Researcher: The target is a putative bacterial acetyltransferase: MAKLVQKVFFILISRYLYNFLSWFRKLWYHMQGMYVGHNTYLPSIKITWPHQVVIGDNCSLEQGIYFKFDGIWKQGPSIIIKNNVFIGAGCEFNIRKEIVIGDNSLIASGCKFIDHDHGTSLSSPMHKQQGPEKAILIGNDVWLGCNVVVLKGVEIADGVIVAAGAVVTKDIPPYEIWAGIPAKKISQRN

The starting design is an 88-residue minibinder: SMTLVERAQDILARLAEGMEPETIEELIALLQEVVDDPDATEEELQEIIREIRRNHRIPDQLPPDSLAKMASLYTALNKAADAARAAS

Structure prediction before any mutation:
Amino acid sequence: MAKLVQKVFFILISRYLYNFLSWFRKLWYHMQGMYVGHNTYLPSIKITWPHQVVIGDNCSLEQGIYFKFDGIWKQGPSIIIKNNVFIGAGCEFNIRKEIVIGDNSLIASGCKFIDHDHGTSLSSPMHKQQGPEKAILIGNDVWLGCNVVVLKGVEIADGVIVAAGAVVTKDIPPYEIWAGIPAKKISQRN
Amino acid sequence: SMTLVERAQDILARLAEGMEPETIEELIALLQEVVDDPDATEEELQEIIREIRRNHRIPDQLPPDSLAKMASLYTALNKAADAARAAS
Repeated sequence: MAKLVQKVFFILISRYLYNFLSWFRKLWYHMQGMYVGHNTYLPSIKITWPHQVVIGDNCSLEQGIYFKFDGIWKQGPSIIIKNNVFIGAGCEFNIRKEIVIGDNSLIASGCKFIDHDHGTSLSSPMHKQQGPEKAILIGNDVWLGCNVVVLKGVEIADGVIVAAGAVVTKDIPPYEIWAGIPAKKISQRN
Repeated sequence: SMTLVERAQDILARLAEGMEPETIEELIALLQEVVDDPDATEEELQEIIREIRRNHRIPDQLPPDSLAKMASLYTALNKAADAARAAS
């Protein structure tokens, strides 16, 4: 009896509180220009410019994701998540130009996407210099393992698998499996 | 008798305790069975997809061949769930 009451209590808390907070977050960020599609619940996130973010339908987002458009205001969107995408906890989208993540992709916990650099001139401190910006393009049915880093200008084609901990510095052709630092092809899907 | 979802939960729970090759093959075999099951409901498919997502650290320790099989089955599960939704 006590275990059944405890189970029912946890179910009610999960249903009402989580759904309400998601609904409130979606409303709040929608007023600031963010789009979130149907059947996508918003957990607790960090976000700099909501109008830069578009999230499609049927996505699954974990807590602690950081949508970090790292610049002054400009017309959006620049962080584009398509449909049926899973994004694990603590992923960071550090974007100044653009990232697109295609349908049905699985982005495991702790992945980081950085589409820009600082300049390296000796005339001033590096953190005050602007460097190159190049869009990141992630295709459909891509599986990124935990703590993968994707650098500026990288295109990861459809069906690619990147093993946990990899740092992707080059484009990856479709259906290849890459690993390591820097990431290199280790296998191919059939 | 265990449901498909209960079997998946059991295997994934054991993988969370250790990434034994035999347990990985059990998971691959179960996921293949689910993909091939014409009677699997959208709800059952979505529950299995959610369990895989909940245990997404599995790729951290998989051999490349197992990782490729699992990714292919995950894609097939999503397609099966979409097809089941469209038919309802």

How does it sit?

Modeller: Its third and fourth helices lie mostly against target loops. From helix 3, Arg53 and His56 meet the target's Phe86, and His56 hydrogen-bonds to its Ser109. Binder residues Pro59, Met70, Ala71 and Tyr74 gather around the target's Trp143, while Leu67 and Ala71 touch its Ile161. All structures and binding changes here are computed predictions, not measurements. Each variant is compared with the template, meaning the best design so far.

Researcher: Is the Asp60 to Ala variant a stronger or weaker binder than the starting template?

Modeller: Neither; it is predicted to be about on par. Asp60, on helix 3, rests against the target's Cys146 and Ala164, whereas alanine only grazes that area. Elsewhere, binder Arg57 gains a hydrogen bond to target Ser109, and binder Met70 loses contact with target Trp143. These changes may offset each other. The template keeps Asp60.

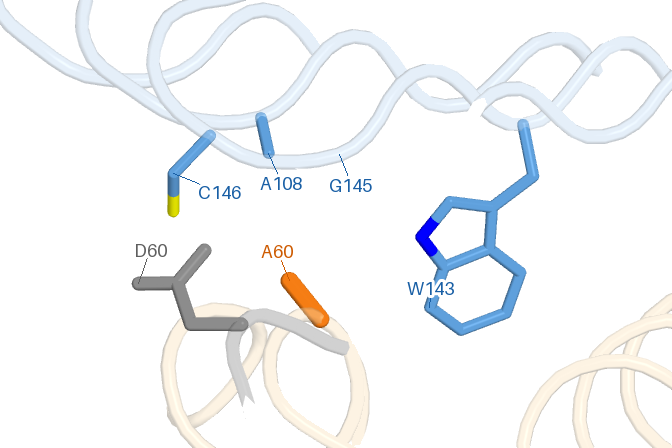
Asp60 to Ala, with the old binder laid onto the new pose, the old side chain gray, the new one orange, and target residues Ala108, Trp143, Gly145 and Cys146 blue. Only one of the repeated predictions is pictured each time, with dashes for its possible hydrogen bonds; the description keeps to bonds found in a majority of the models.

Researcher: Choose one label for Arg57 to Met: beneficial, detrimental or neutral.

Modeller: Detrimental, by a large predicted margin. Arg57 on helix 3 touches the target's Cys146. The variant cannot be placed reliably, so its contacts are unknown. Methionine keeps much of the length but lacks the charged, hydrogen-bonding tip, which may be what matters. Arg57 stays.

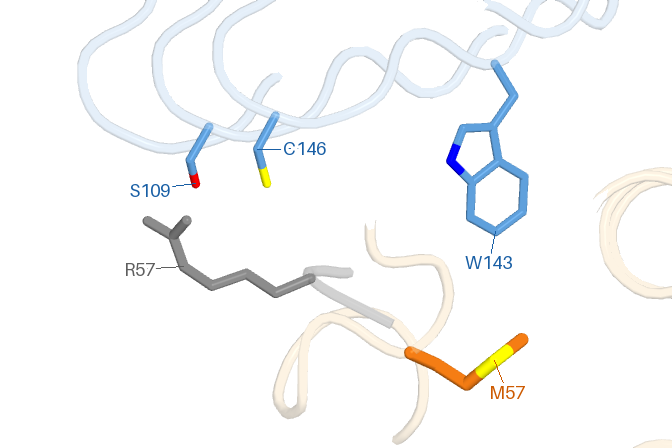
Arg57 to Met, laid onto the template's pose, with target Ser109, Trp143 and Cys146.

Researcher: Could Arg53 to Met weaken the interaction?

Modeller: Yes, it is expected to weaken it greatly. Arg53 lies against the target's Ser60 and Phe86, and with methionine no dependable arrangement emerges. A nonpolar chain could suit the aromatic ring, but the serine hydroxyl may need a polar neighbour. The swap is dropped.

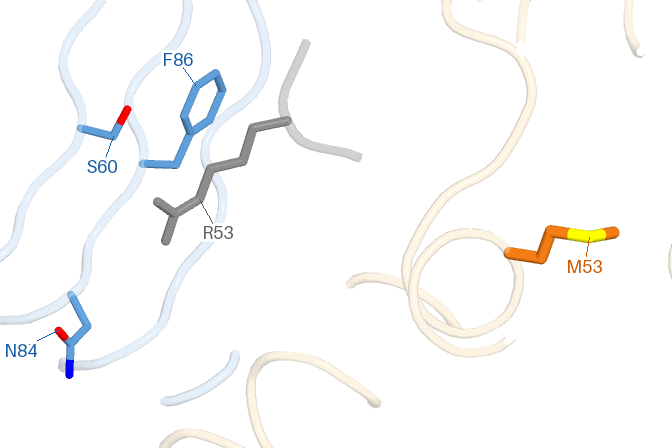
Arg53 to Met, laid onto the template's pose, with target Ser60, Asn84 and Phe86.

Researcher: Would Tyr74 to Leu make the design bind any differently?

Modeller: Yes, far more weakly in the prediction. Tyr74 extends from helix 4 to the target's Leu106 and Trp143. The variant's placement is uncertain, but leucine, though hydrophobic, probably lacks the reach and flat face to cover that patch. Tyr74 is retained.

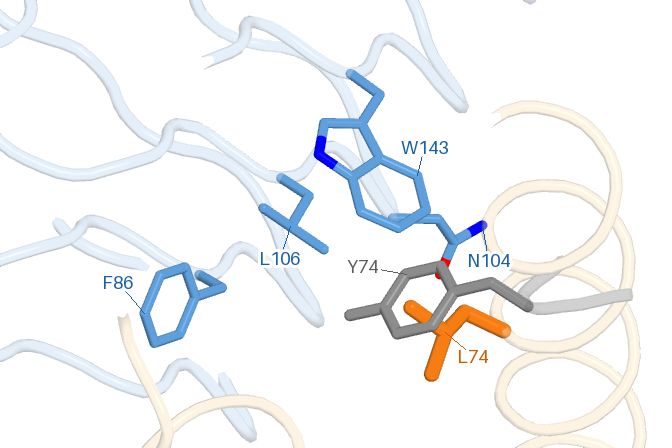
Tyr74 to Leu, with target Phe86, Asn104, Leu106 and Trp143.

Researcher: Describe how the Ala71 to Gln variant binds compared with the template.

Modeller: Its modelled binding is much weaker. Ala71, on helix 4, tucks its methyl group against the target's Trp143 and Ile161. Glutamine yields no trustworthy pose, plausibly because a longer, polar chain fits badly in a close hydrophobic contact. Alanine stays.

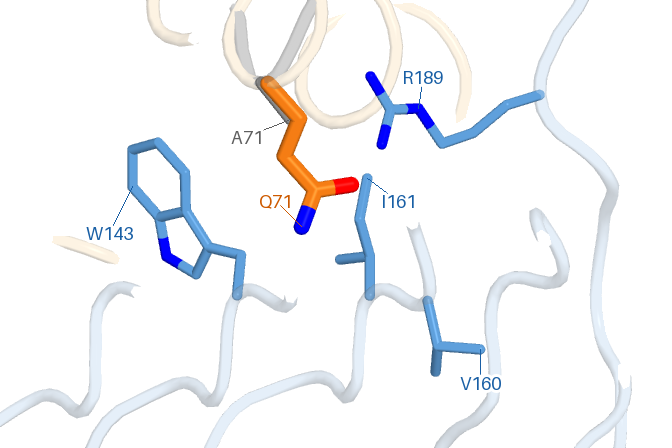
Ala71 to Gln, laid onto the template's pose, with target Trp143, Val160, Ile161 and Arg189.

Researcher: What does His56 to Leu do to the strength of the complex?

Modeller: It is predicted to weaken it. His56 sits against the target's Phe86 and Ala108 and hydrogen-bonds to both the backbone and side chain of its Ser109. Where leucine would sit is unclear, but its side chain cannot form those bonds, a likely reason for the loss. The template keeps His56.

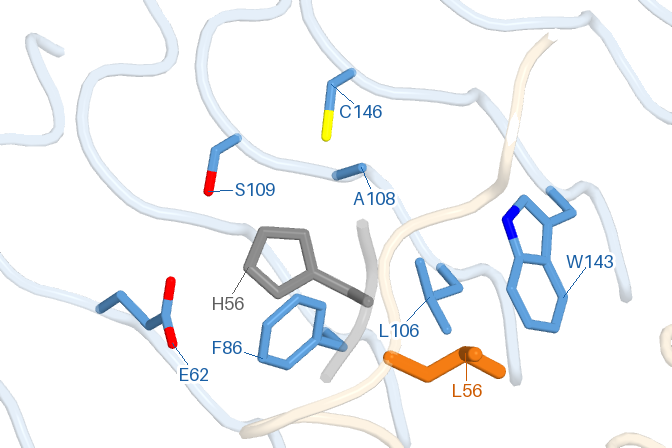
His56 to Leu, laid onto the template's pose, with target residues including Phe86, Ala108 and Ser109.

Researcher: Is the Arg53 to Ile variant stronger or weaker than the template?

Modeller: Weaker, as computed, so it is set aside. Arginine's contacts with target Ser60 and Phe86 give way to an uncertain pose. The penalty is smaller than with methionine, but both results suggest that hydrophobicity alone is not enough here.

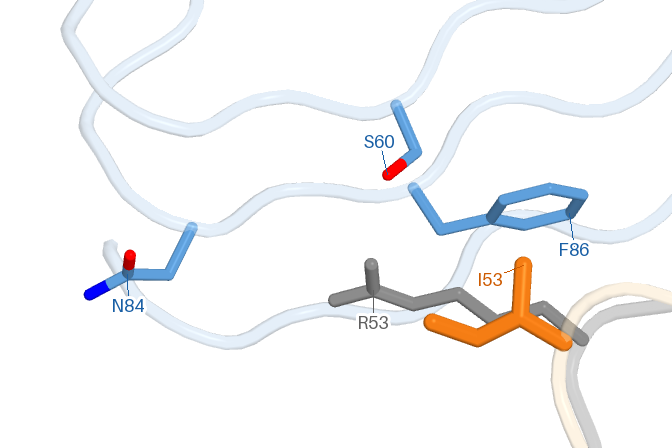
Arg53 to Ile, with target Ser60, Asn84 and Phe86.

Researcher: Is Arg53 to Gln beneficial, detrimental or neutral?

Modeller: Beneficial, with a large predicted gain. Glutamine keeps the contact with target Phe86 and forms a hydrogen bond to target Ser60, which arginine only touched. Its amide seems to offer polarity at a suitable distance, something neither methionine nor isoleucine supplies. This variant becomes the template.

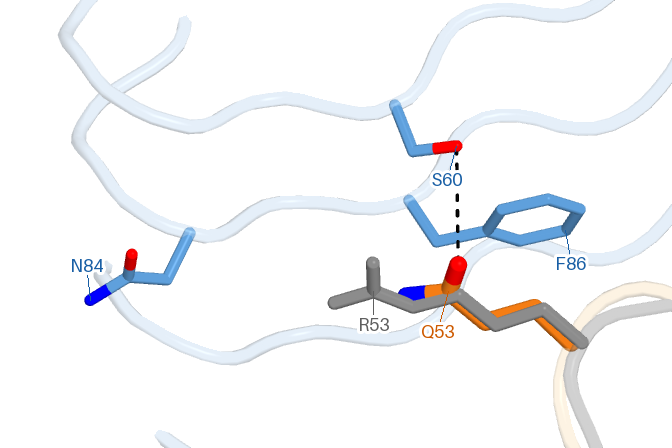
Arg53 to Gln, with target Ser60, Asn84 and Phe86.

Researcher: Could Ala71 to Glu weaken the interaction?

Modeller: Yes, the prediction is a severe weakening. In this template Ala71 touches the target's Ile161, and the glutamate variant has no reliable placement. Since uncharged glutamine also fares badly, bulk or polarity is a likelier cause than charge alone. Ala71 remains.

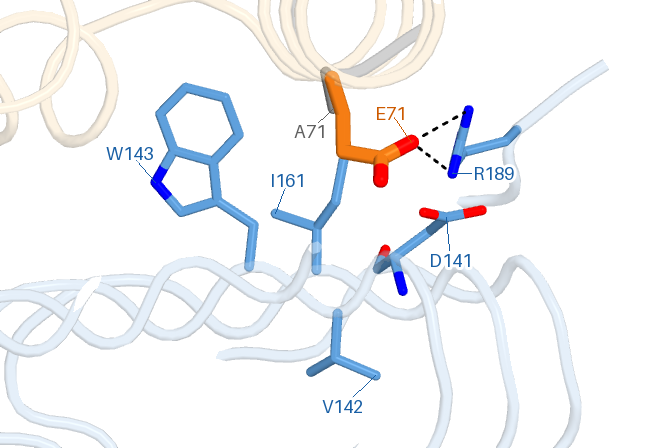
Ala71 to Glu, with target residues including Asp141, Trp143, Ile161 and Arg189.

Researcher: Would Asp60 to Asn change how well the design binds?

Modeller: Yes, it is expected to bind more weakly. Asp60 now touches the target's Gly145 and Ala164 and hydrogen-bonds to the backbone of its Cys146. Asparagine keeps the packing but loses the bond, perhaps because an amide is a poorer acceptor than a carboxylate. The starting design lacks that bond, which could explain why alanine is tolerated there. Asp60 stays.

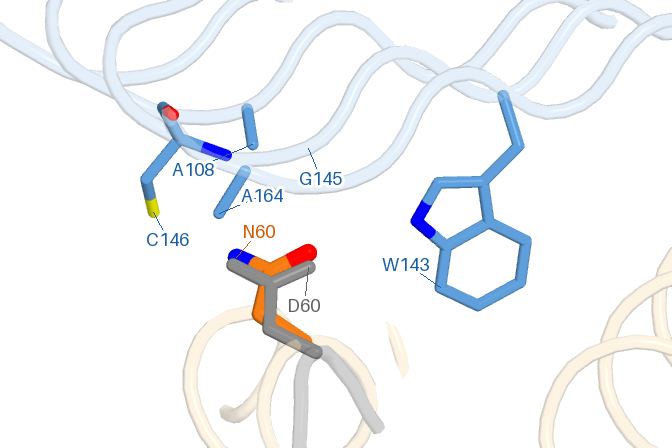
Asp60 to Asn, with target residues including Gly145, Cys146 and Ala164.

Researcher: Describe how the Leu67 to Tyr variant compares with the template.

Modeller: It is predicted to bind far more weakly. Leu67, on helix 4, makes an aliphatic contact with the target's Ile161. Tyrosine leaves the pose unresolved; its long, rigid ring and hydroxyl may not fit where the compact leucine does. Leucine is kept.

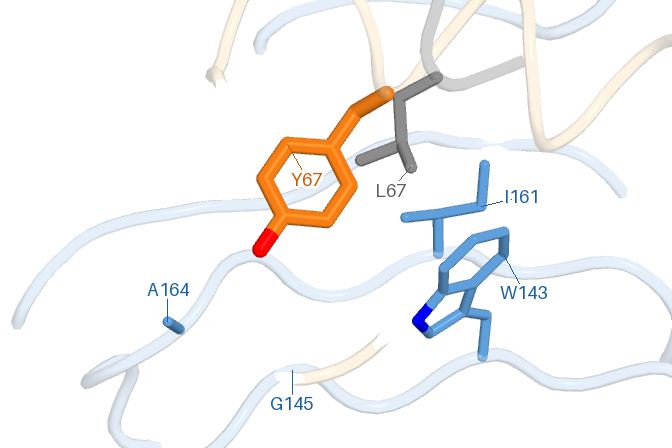
Leu67 to Tyr, with target Trp143, Gly145, Ile161 and Ala164.

Researcher: What does Met70 to Val do to the strength of the complex?

Modeller: It strengthens the modelled complex. Both side chains reach from helix 4 to the target's Trp143, but their surroundings differ. With valine, binder Asp60 gains a hydrogen bond to that tryptophan and binder Ala71 regains contact with it, while binder Arg57 loses touch with target Cys146. The shorter side chain may let its neighbours settle around the indole ring. Val70 joins Gln53 in the template.

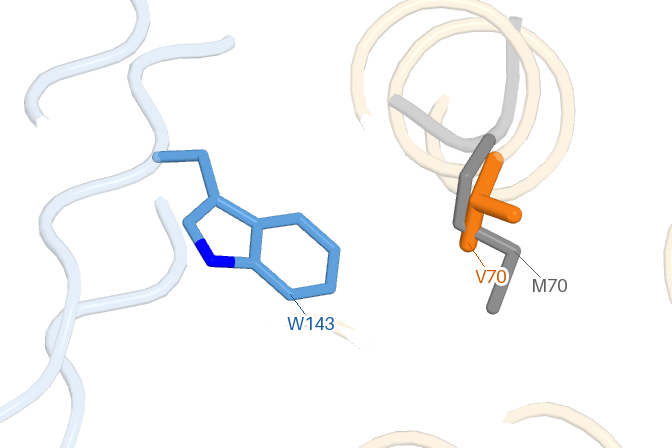
Met70 to Val, with target Trp143.

Researcher: Is the Asp82 to Gly variant a stronger or weaker binder?

Modeller: Neither, as its predicted binding is about the same. Asp82, toward the end of helix 4, hydrogen-bonds to the target's Asn84, while glycine makes no lasting contact. That bond apparently contributes little. The template is unchanged.

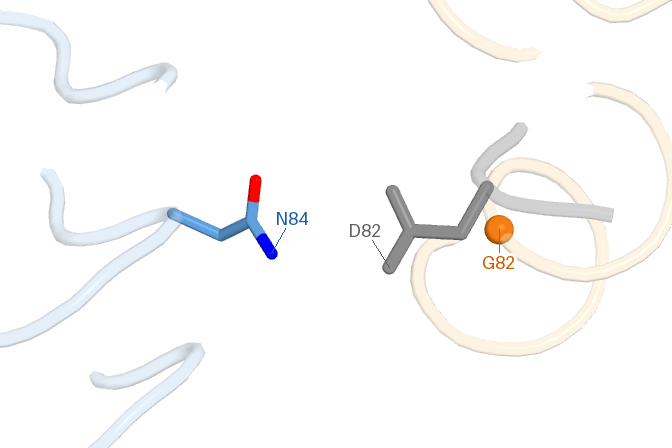
Asp82 to Gly, with target Asn84.

Researcher: Which label fits Pro59 to Leu: beneficial, detrimental or neutral?

Modeller: Beneficial, according to the prediction. Both residues lie against the target's Trp143, so the contacts alone don't explain the gain. Leucine may cover the ring better, or suit helix 3 by restoring the backbone NH that proline lacks. Leu59 is carried forward.

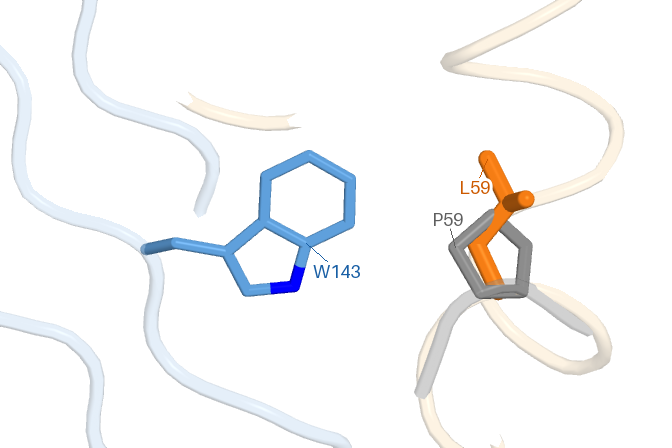
Pro59 to Leu, with target Trp143.

Researcher: Could Asp82 to Gln weaken the interaction?

Modeller: Unlikely; it is expected to stay similar. Aspartate's hydrogen bond to target Asn84 is exchanged for one from glutamine to target Asn104. Together with the glycine result, this suggests a tolerant position. The template keeps Asp82.

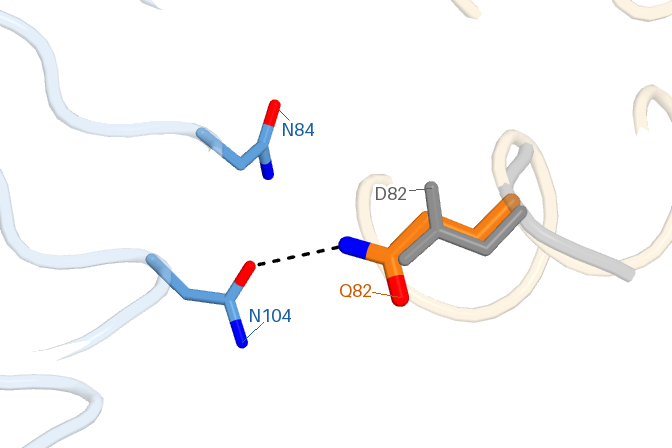
Asp82 to Gln, with target Asn84 and Asn104.

Researcher: Which design ranks best overall?

Modeller: The one combining Arg53 to Gln, Pro59 to Leu and Met70 to Val. It is predicted to bind far better than the start, and its interface is modelled with confidence. Its sequence is: SMTLVERAQDILARLAEGMEPETIEELIALLQEVVDDPDATEEELQEIIREIQRNHRILDQLPPDSLAKVASLYTALNKAADAARAAS

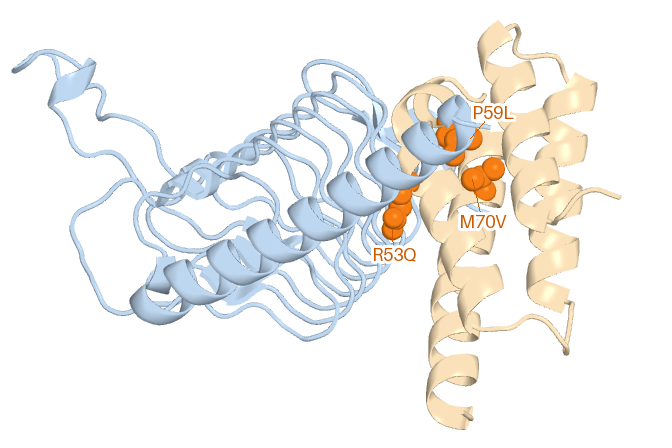
The whole final complex, with the target pale blue, the binder pale orange, and binder side chains Gln53, Leu59 and Val70 as orange spheres.

Researcher: What does this target want from a binder?

Modeller: The predictions favor a close hydrophobic fit around the target's Trp143 and Ile161, supplied by leucine at binder positions 59 and 67, a compact valine at 70 and a small alanine at 71. Alongside them, the aromatic Tyr74 covers the target's Leu106.

They also favor well-placed polar groups on helix 3: Gln53 for the target's Ser60, His56 and Arg57 for its Ser109, and Asp60 for its Trp143 and the backbone of its Cys146. On helix 4, Ser72 and Thr75 hydrogen-bond to target Arg189 and Asp141 respectively, though no variant tests them, and position 82 seems to matter little.

The swaps to avoid, on these predictions, are nonpolar replacements at binder positions 53, 56 and 57, longer polar chains at 71, tyrosine at 67, leucine at 74, and asparagine at 60 once the aspartate bonds to the target's backbone.